# A minibinder for the Myxococcota UPF0102 protein DB30_00396

Target, UPF0102 protein DB30_00396: MSKHDTRKRGRAGEDQAAALLLERGLEILDRNVTCAGAELDLIARDGETIVFVEVRSRADDLRGHPLETIDARKRSRLRRGATGWLVQRDLWERVPVRFDVVTLVGEHIQWLQDAF

Starting binder: MSKEDLEEFLEFLEEEIKIVEGKMEKAKGDPEESKKRAKILVKAFFDRFKGDMEGILEELLDPDELRSKSKNLEDLRKILLRWREKVKEEIAKR

Predicted starting complex, target first:
């Protein structure tokens, strides 16, 4: 990680995750949205499914480490935020929903679908 | 129950009130839509707090009030506004 602007690195990671999703045929619906007190990194559509994507960046150089799970409190907040986003758009309980994690480990992108 | 938990819940209430107000505008002049929307929003409200911040509802507020008295969006809004003021009062004690 460079000595200067960590904000630019964090945004670059989200841009990479968004690009991956688009390359795989998903449509990006929203980014960096706060809803019900939770920050939602990327929101996409995969066919009829609404996909909430948490983007994580690992700054260490240790490649091959297992993807760390998101703790229960963070998962609860993300589910709360996702429900709020869906309710606002009249989608709650009307579309399939999934939570994915995209982790950037060095130059690798790991995409875990249906992570929680 | 911490002050931080109350402040987080207050932010949620403020957002929920905005959602209800937006739905009220869409349902203007349509009492059946208002009733239908209120039912959906009440269910979604409790779904969002299952396993998170339930203590605030049990200690400070009356969740059965929301279930039984939110017949339409207007009633739902009135209850949420009263809850918002109650939470603000509790925060002020801390």
């Amino acid at each position: 990680m460079s000595k200067h602007d960590t904000r630019k690195r964090g945004r670059a990671g989200e841009d990479q995750a968004a690009a991956l999703l688009l390359e795989r045929g998903l449509e990006i619906l929203d980014r960096n949205v706060t809803c019900a007190g939770a920050e939602l990194d990327l929101i996409a559509r995969d066919g009829e499914t609404i996909v909430f994507v948490e983007v994580r960046s690992r700054a260490d150089d240790l490649r091959g480490h297992p993807l760390e799970t998101i703790d229960a409190r963070k998962r609860s907040r993300l589910r709360r935020g996702a429900t709020g986003w869906l309710v606002q758009r009249d989608l709650w309980e009307r579309v399939p929903v999934r939570f994915d994690v995209v982790t950037l480990v060095g130059e690798h992108i790991q995409w875990l679908q249906d992570a929680f | 129950m911490s002050k931080e938990d109350l402040e987080e819940f207050l932010e949620f209430l403020e957002e929920e009130i905005k959602i209800v107000e937006g739905k009220m505008e869409k349902a203007k002049g349509d009492p059946e839509e208002s009733k239908k929307r209120a039912k959906i929003l009440v269910k979604a409200f409790f779904d969002r707090f299952k396993g998170d911040m339930e203590g605030i509802l049990e200690e400070l507020l009356d969740p059965d009030e929301l279930r039984s008295k939110s017949k339409n969006l207007e009633d739902l809004r009135k209850i949420l506004l009263r809850w918002r003021e109650k939470v603000k009062e509790e925060i002020a004690k801390r």

All structures and changes in binding described here were predicted by computation, not measured.

## The binder's first two helices

In round 1, the binder mutations Glu8Tyr/Lys43Tyr/Arg48His probably left it holding the target less tightly. They replaced charged residues in helices 1 and 2 with aromatic rings. Neither design could be placed reliably on the target, so no contacts explained the result, and the starting binder remained the current lead.

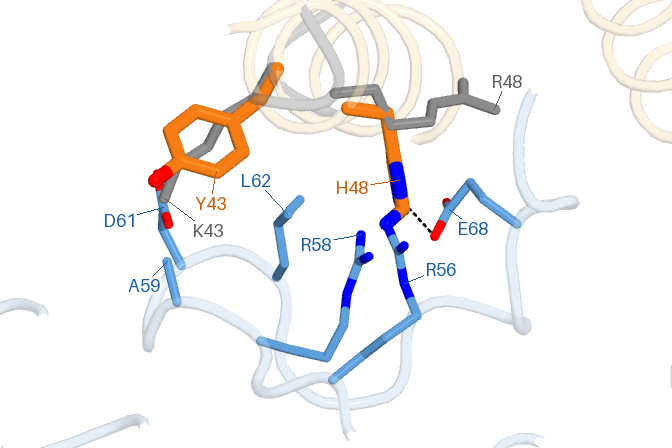
Arg48His and Lys43Tyr near target Arg56, Arg58 and Glu68, with the old binder laid onto the new pose; in close-ups, old side chains are gray, new ones orange and target residues blue. These views use one predicted model apiece and draw its polar contacts as dashes; the text goes by what most predictions agree on, which may be fewer bonds.

The Glu8Asp/Phe12Asn/Glu15Lys/Phe49Ile variant of round 2, modelled with the target, was seemingly a weaker binder. It removed an aromatic ring from each of the two helices and reversed a charge, but again had no trustworthy placement to interpret.

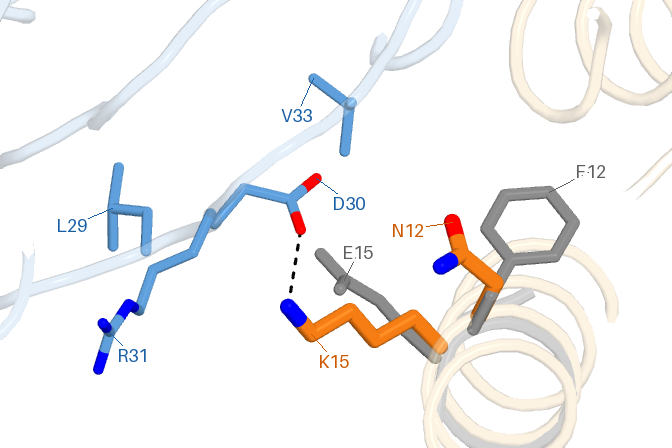
Glu15Lys and Phe12Asn near target Leu29, Asp30, Arg31 and Val33, with the old binder laid onto the new pose.

With Lys43Val in round 3, predicted binding deteriorated relative to the current lead. A long, positive side chain in helix 2 became short and nonpolar, but the binding mode was still too uncertain to show why that mattered.

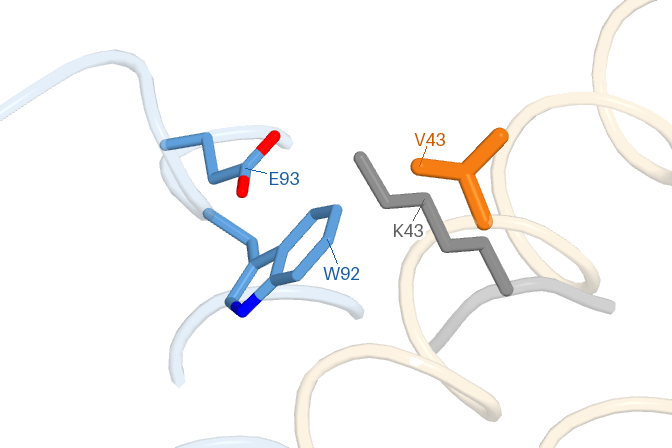
Lys43Val with target Trp92 and Glu93.

For Phe12Ala in round 4, the computed verdict was an improved binder, and it became the current lead. A well-defined complex emerged, with the methyl group of Ala12, in helix 1, resting against Ala36 in a target loop. The phenyl ring had presumably been too bulky to let the helix approach so closely.

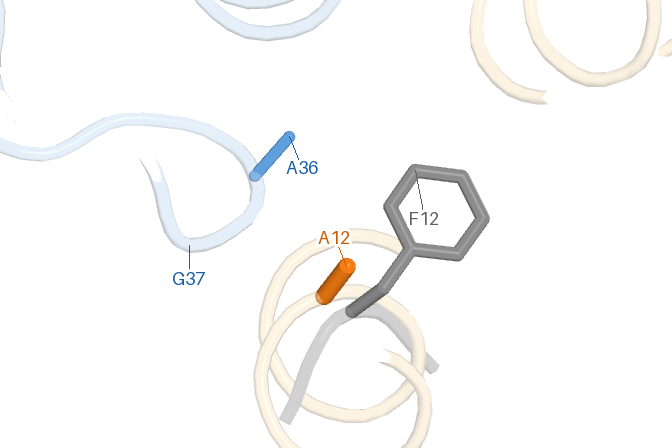
Phe12Ala with target Ala36 and Gly37.

## The target's Arg80 helix and nearby loops

In round 5, Arg37Tyr/Ile40Leu/Arg48Met/Arg82Lys probably tightened binding, and all four mutations were carried forward. In helix 2, Leu40 packed against target Trp92, which isoleucine had only grazed. Met48 lay against target Arg80 and Thr83 as arginine had, but without bringing a positive charge next to another. Either change could have helped, though neither was tested alone.

Meanwhile, Tyr37 gave up a salt bridge to target Asp90, and binder Asp52 lost a hydrogen bond to target Ser76. Position 82, in helix 4, made no lasting contact in either form.

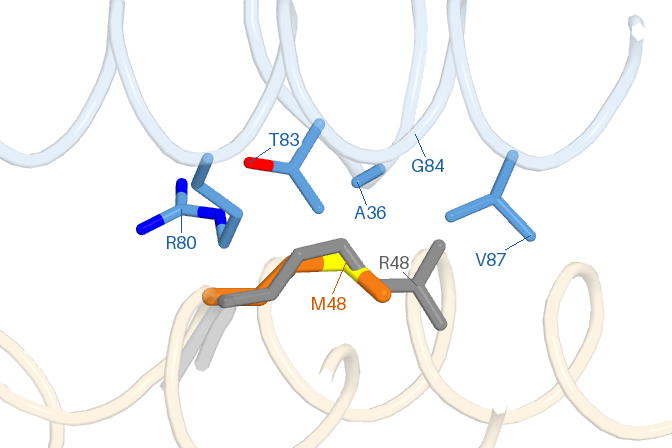
Arg48Met with target Ala36, Arg80, Thr83, Gly84 and Val87.

The Glu8Val/Ala12Leu/Glu15Val/Lys43Glu variant of round 6 appeared a much weaker binder in the model, with no dependable placement. In the current lead, Glu8 formed salt bridges with target Arg77 and Arg80, and Glu15 hydrogen-bonded to the backbone of target Ala36. Valine could do neither. Lys43 had paired with target Glu93, which glutamate would tend to repel, and leucine added bulk at position 12. The blame could not be divided among them.

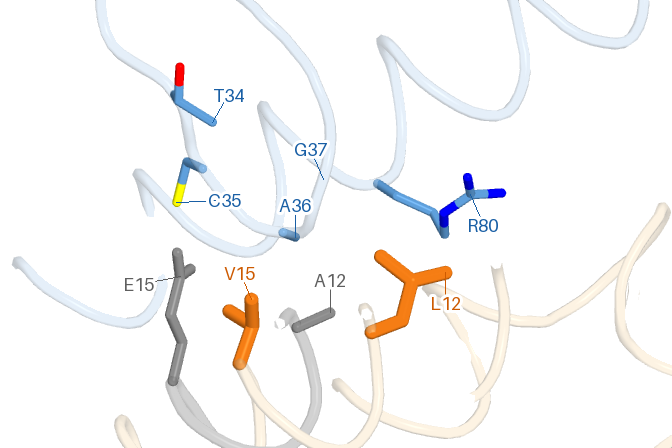
Glu15Val and Ala12Leu with target Cys35, Ala36, Gly37 and Arg80.

With Lys26Arg in round 7, predicted binding persisted essentially unchanged, and the current lead kept its lysine. Both residues formed a salt bridge from helix 1 to target Asp90, suggesting that either long, positive side chain would serve.

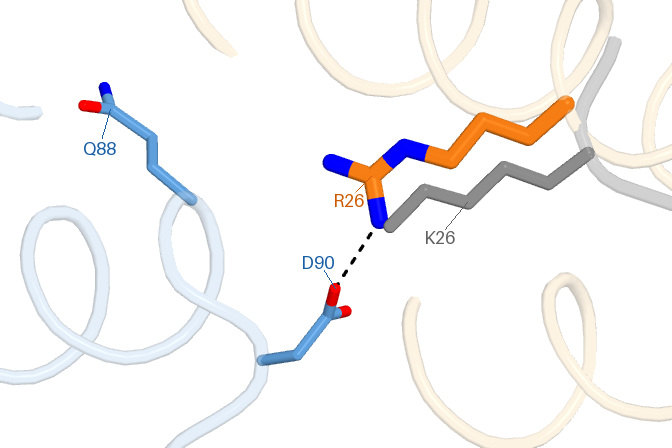
Lys26Arg with target Gln88 and Asp90.

For Glu15Asp/Met48Glu/Phe49Tyr in round 8, the computed verdict was a severely impaired binder that could not be positioned reliably. Met48 and Phe49 had both packed against target Arg80, and both became more polar. Aspartate may also have been poorly placed to keep the hydrogen bond from Glu15 to the target backbone. An added negative charge near the arginine did not rescue this combination.

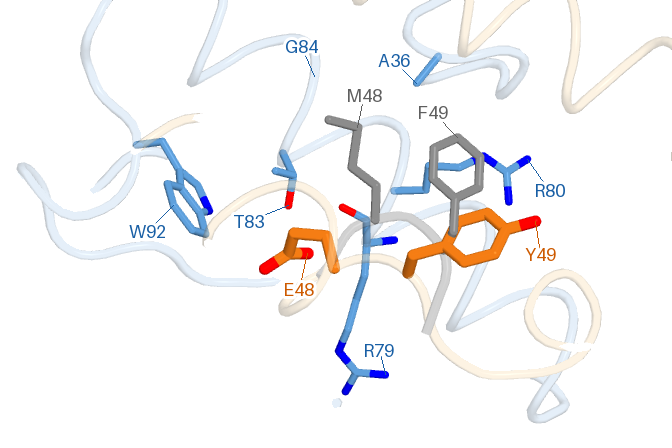
Met48Glu and Phe49Tyr with target Arg79, Arg80 and Thr83, the variant laid onto the earlier design's pose.

In round 9, Glu8Lys/Ile19Met/Met48Ser probably left the binder holding far less tightly, and its placement became uncertain. Lysine put a positive charge where Glu8 had paired with target arginines, while serine removed most of the side chain that had covered target Arg80 and Thr83. Both were plausible causes. Ile19 had only brushed target Val87.

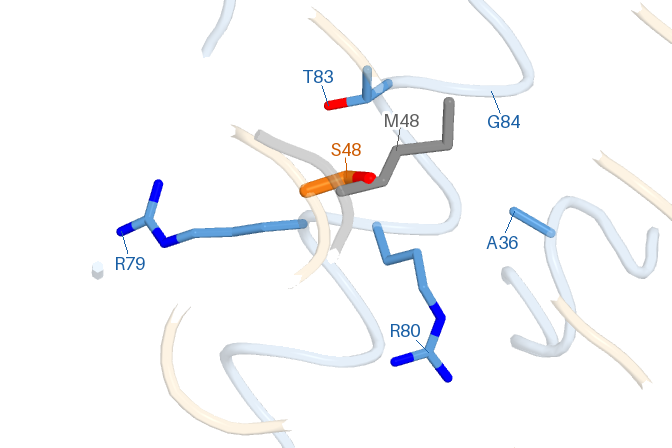
Met48Ser with target Arg80, Thr83 and Gly84.

The modelled Asp52Ser variant of round 10 was seemingly a weaker binder. Asp52, in helix 2, had packed against target Ser76 and formed a salt bridge with target Arg80, whereas serine scarcely reached either. Those losses apparently outweighed, in this setting, a new salt bridge from binder Glu8 to target Arg73 and a hydrogen bond from binder Lys23 to the backbone of target Val87.

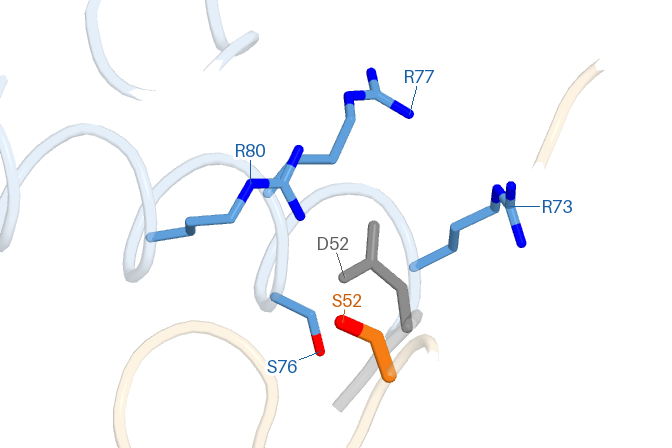
Asp52Ser with target Arg73, Ser76, Arg77 and Arg80.

With Glu8Ser/Ala44Leu/Met48Val/Asp52Met in round 11, predicted binding deteriorated sharply, leaving no credible complex. Two acidic partners of target Arg80 disappeared together, and position 48 was shortened. Leucine may also have crowded target Trp92, against which Ala44 had fitted.

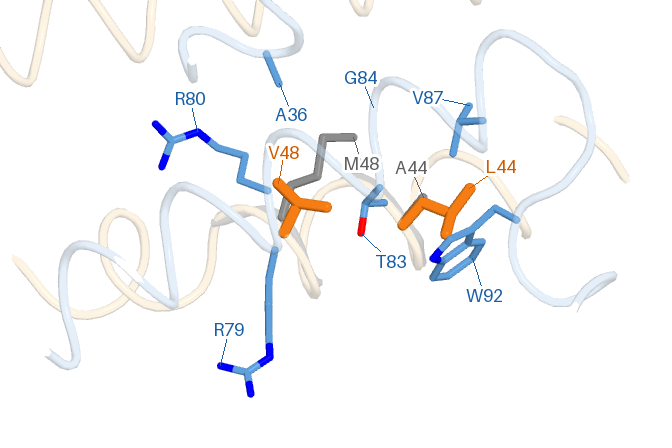
Met48Val and Ala44Leu with target Arg80, Thr83 and Trp92, the variant laid onto the earlier design's pose.

## The helix 1 face and its surroundings

For Glu8Arg/Glu11Tyr/Ala12Leu/Leu41Thr in round 12, the computed verdict was a greatly impaired binder with no settled position. Arg8 would have faced the target's own arginines. Glu11 and Ala12 had lain against target Gly37 and Ala36, where larger residues may not have fitted, while Leu41 had made only glancing contact with target Val87.

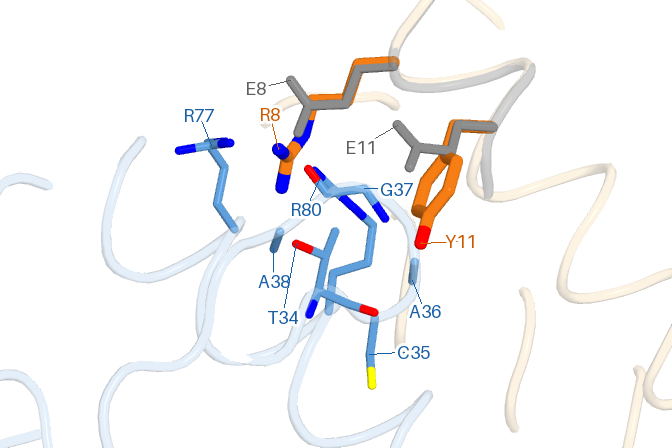
Glu8Arg and Glu11Tyr with target Ala36, Gly37, Arg77 and Arg80, the variant laid onto the earlier design's pose.

In round 13, Glu16Phe probably strengthened binding, and the variant became the current lead. Neither side chain at this helix 1 position touched the target consistently, but other contacts shifted. Binder Glu8 gained a salt bridge to target Arg73, Ile19 packed against target Gly84, and Glu15 moved its packing from target Cys35 to Ala36. Binder Ala12 and Phe49 lost their packing against target Ala36 and Arg80, respectively. The benefit seemed indirect, perhaps a change in how the helix sat, and the contacts did not establish its cause.

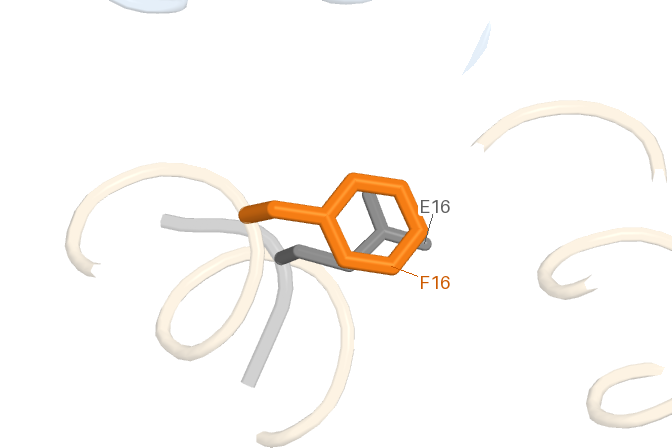
Glu16Phe, with no target residue near enough to be drawn.

The Glu15Ser/Asp52Phe/Glu74Asp variant of round 14 appeared a stronger binder when modelled, and replaced the current lead. Ser15 kept both the packing and the backbone hydrogen bond with target Ala36, using a smaller, neutral side chain. Asp52, which by then was hydrogen-bonding to target Ser76 rather than pairing with Arg80, gave way to a phenylalanine that only skimmed that arginine. Position 74, in helix 4, had no steady contact before or after.

Binder Glu8 also lost its salt bridge to target Arg77, and Met53 its packing against target Arg80, so the contacts offered no clear reason for the gain.

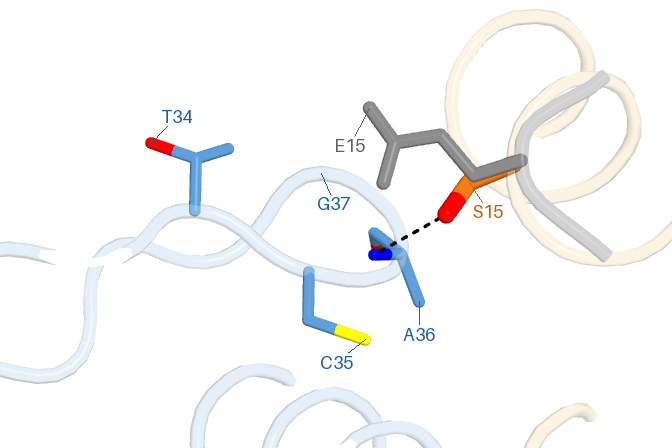
Glu15Ser with target Thr34, Cys35, Ala36 and Gly37.

## Helix 2 and the target's Trp92 loop

With Leu41Arg/Lys43Ile/Asp47Asn/Met48Ala in round 15, predicted binding fell steeply and the complex became ill-defined. Lys43 and Asp47 had both packed against target Trp92, while also forming a salt bridge to target Glu93 and a hydrogen bond to target Thr83, respectively. Isoleucine could not keep the salt bridge, and alanine was unlikely to span target Arg80, Thr83 and Gly84 as Met48 had. Arg41 added a charge near nonpolar target Val87. No single cause could be separated out.

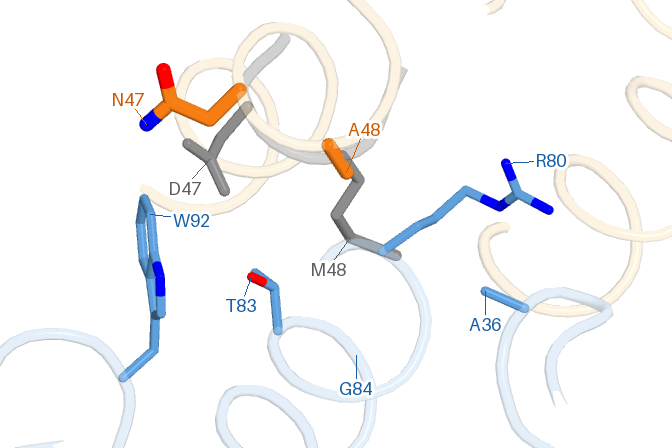
Met48Ala and Asp47Asn with target Arg80, Thr83, Gly84 and Trp92, the variant laid onto the earlier design's pose.

For Tyr37Arg in round 16, the computed verdict was an equivalent binder, so tyrosine stayed. Restoring the original arginine recovered the salt bridge to target Asp90, while binder Lys23 lost its packing against target Val87. The extra ion pair may have added little because binder lysines already served that aspartate.

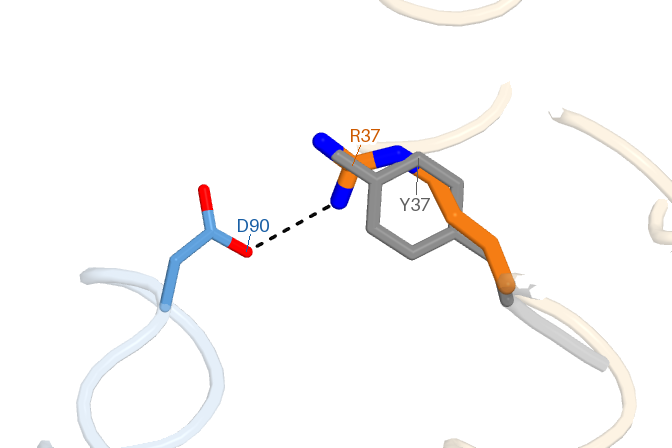
Tyr37Arg with target Asp90.

## Between target Ala36 and Arg80

In round 17, Ala12Gln probably left the binder holding the target far less tightly. Ala12 by then nestled against both target Ala36 and Arg80. Glutamine kept the arginine contact and even hydrogen-bonded to the Ala36 backbone, but binder Glu8, Glu11 and Met48 lost their packing against target Arg77, Gly37 and Gly84, respectively. As with the original phenylalanine, a larger side chain seemed to wedge the surfaces apart, at a cost that one hydrogen bond could not repay.

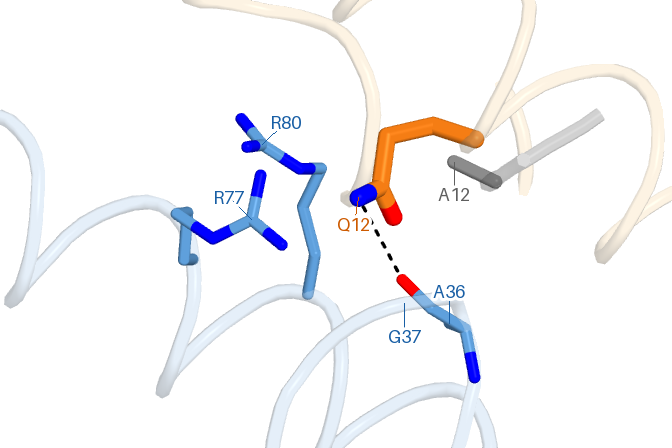
Ala12Gln with target Ala36, Gly37, Arg77 and Arg80.

The modelled Ala12Leu/Lys23Gln/Lys39Arg/Met48Phe variant of round 18 was seemingly a much weaker binder. Leu12 touched target Arg80 but no longer Ala36. Phe48 contacted both, with a backbone hydrogen bond to the arginine, but left target Thr83 and Gly84. Gln23 kept its contacts with target Val87 while losing those with Gln88 and Asp90, and position 39 stayed clear of the target.

Elsewhere, binder Lys26 and Leu41 gained contacts with target Gln88 and Val87, but binder Lys36 approached the like-charged target Arg94, and binder Asp5 lost its salt bridge to target Arg73. Binder Glu8 and Glu11 lost the same packing as in round 17, again suggesting crowding at position 12.

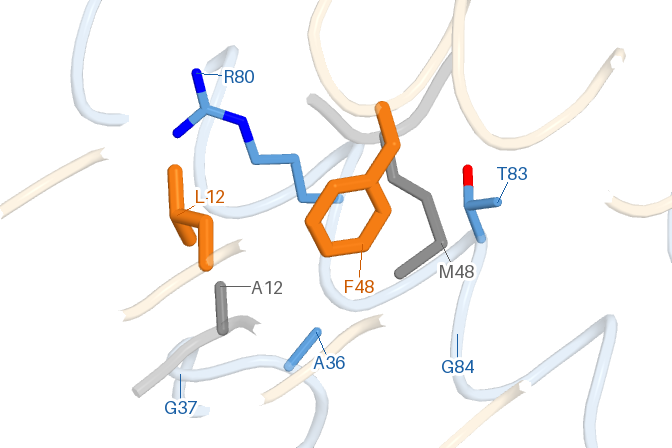
Met48Phe and Ala12Leu with target Ala36, Arg80, Thr83 and Gly84.

## What the target favored

The best design came from round 14. It had a confidently modelled interface and was predicted to bind far better than the starting binder.

Final binder: MSKEDLEEFLEALESFIKIVEGKMEKAKGDPEESKKYAKLLVKAFFDMFKGFMEGILEELLDPDELRSKSKNLDDLRKILLKWREKVKEEIAKR

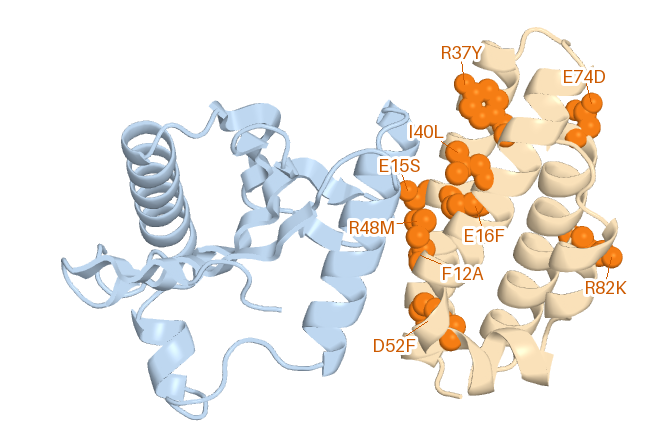
The whole final complex, with the target pale blue, the binder pale orange and side chains that differ from the start shown as orange spheres.

On binder helix 1, the predictions favored a small residue at position 12, the best-supported lesson because single mutations tested it twice. Ala12 fitted against target Ala36 and Arg80, flanked by Glu11 against target Gly37 and by Ser15, hydrogen-bonded to the target Ala36 backbone. Acidic Asp5 paired with target Arg73, and Glu8 with both Arg73 and Arg80. Farther along, nonpolar Ile19 met target Gly84 and Gln88, while positive residues at 23 and 26 paired with target Asp90. Phenylalanine at 16 was favored without any steady target contact.

On helix 2, the favored arrangement set Leu40, Lys43, Ala44 and Asp47 around target Trp92, with Lys43 also pairing with target Glu93 and Asp47 hydrogen-bonding to target Thr83. Flexible, uncharged Met48 covered target Arg80, Thr83 and Gly84.

Above all, the predictions argued against bulk at binder position 12. They also disfavored losing the acid at 8, the lysine at 43 or the methionine at 48, though that evidence came mostly from combined mutations.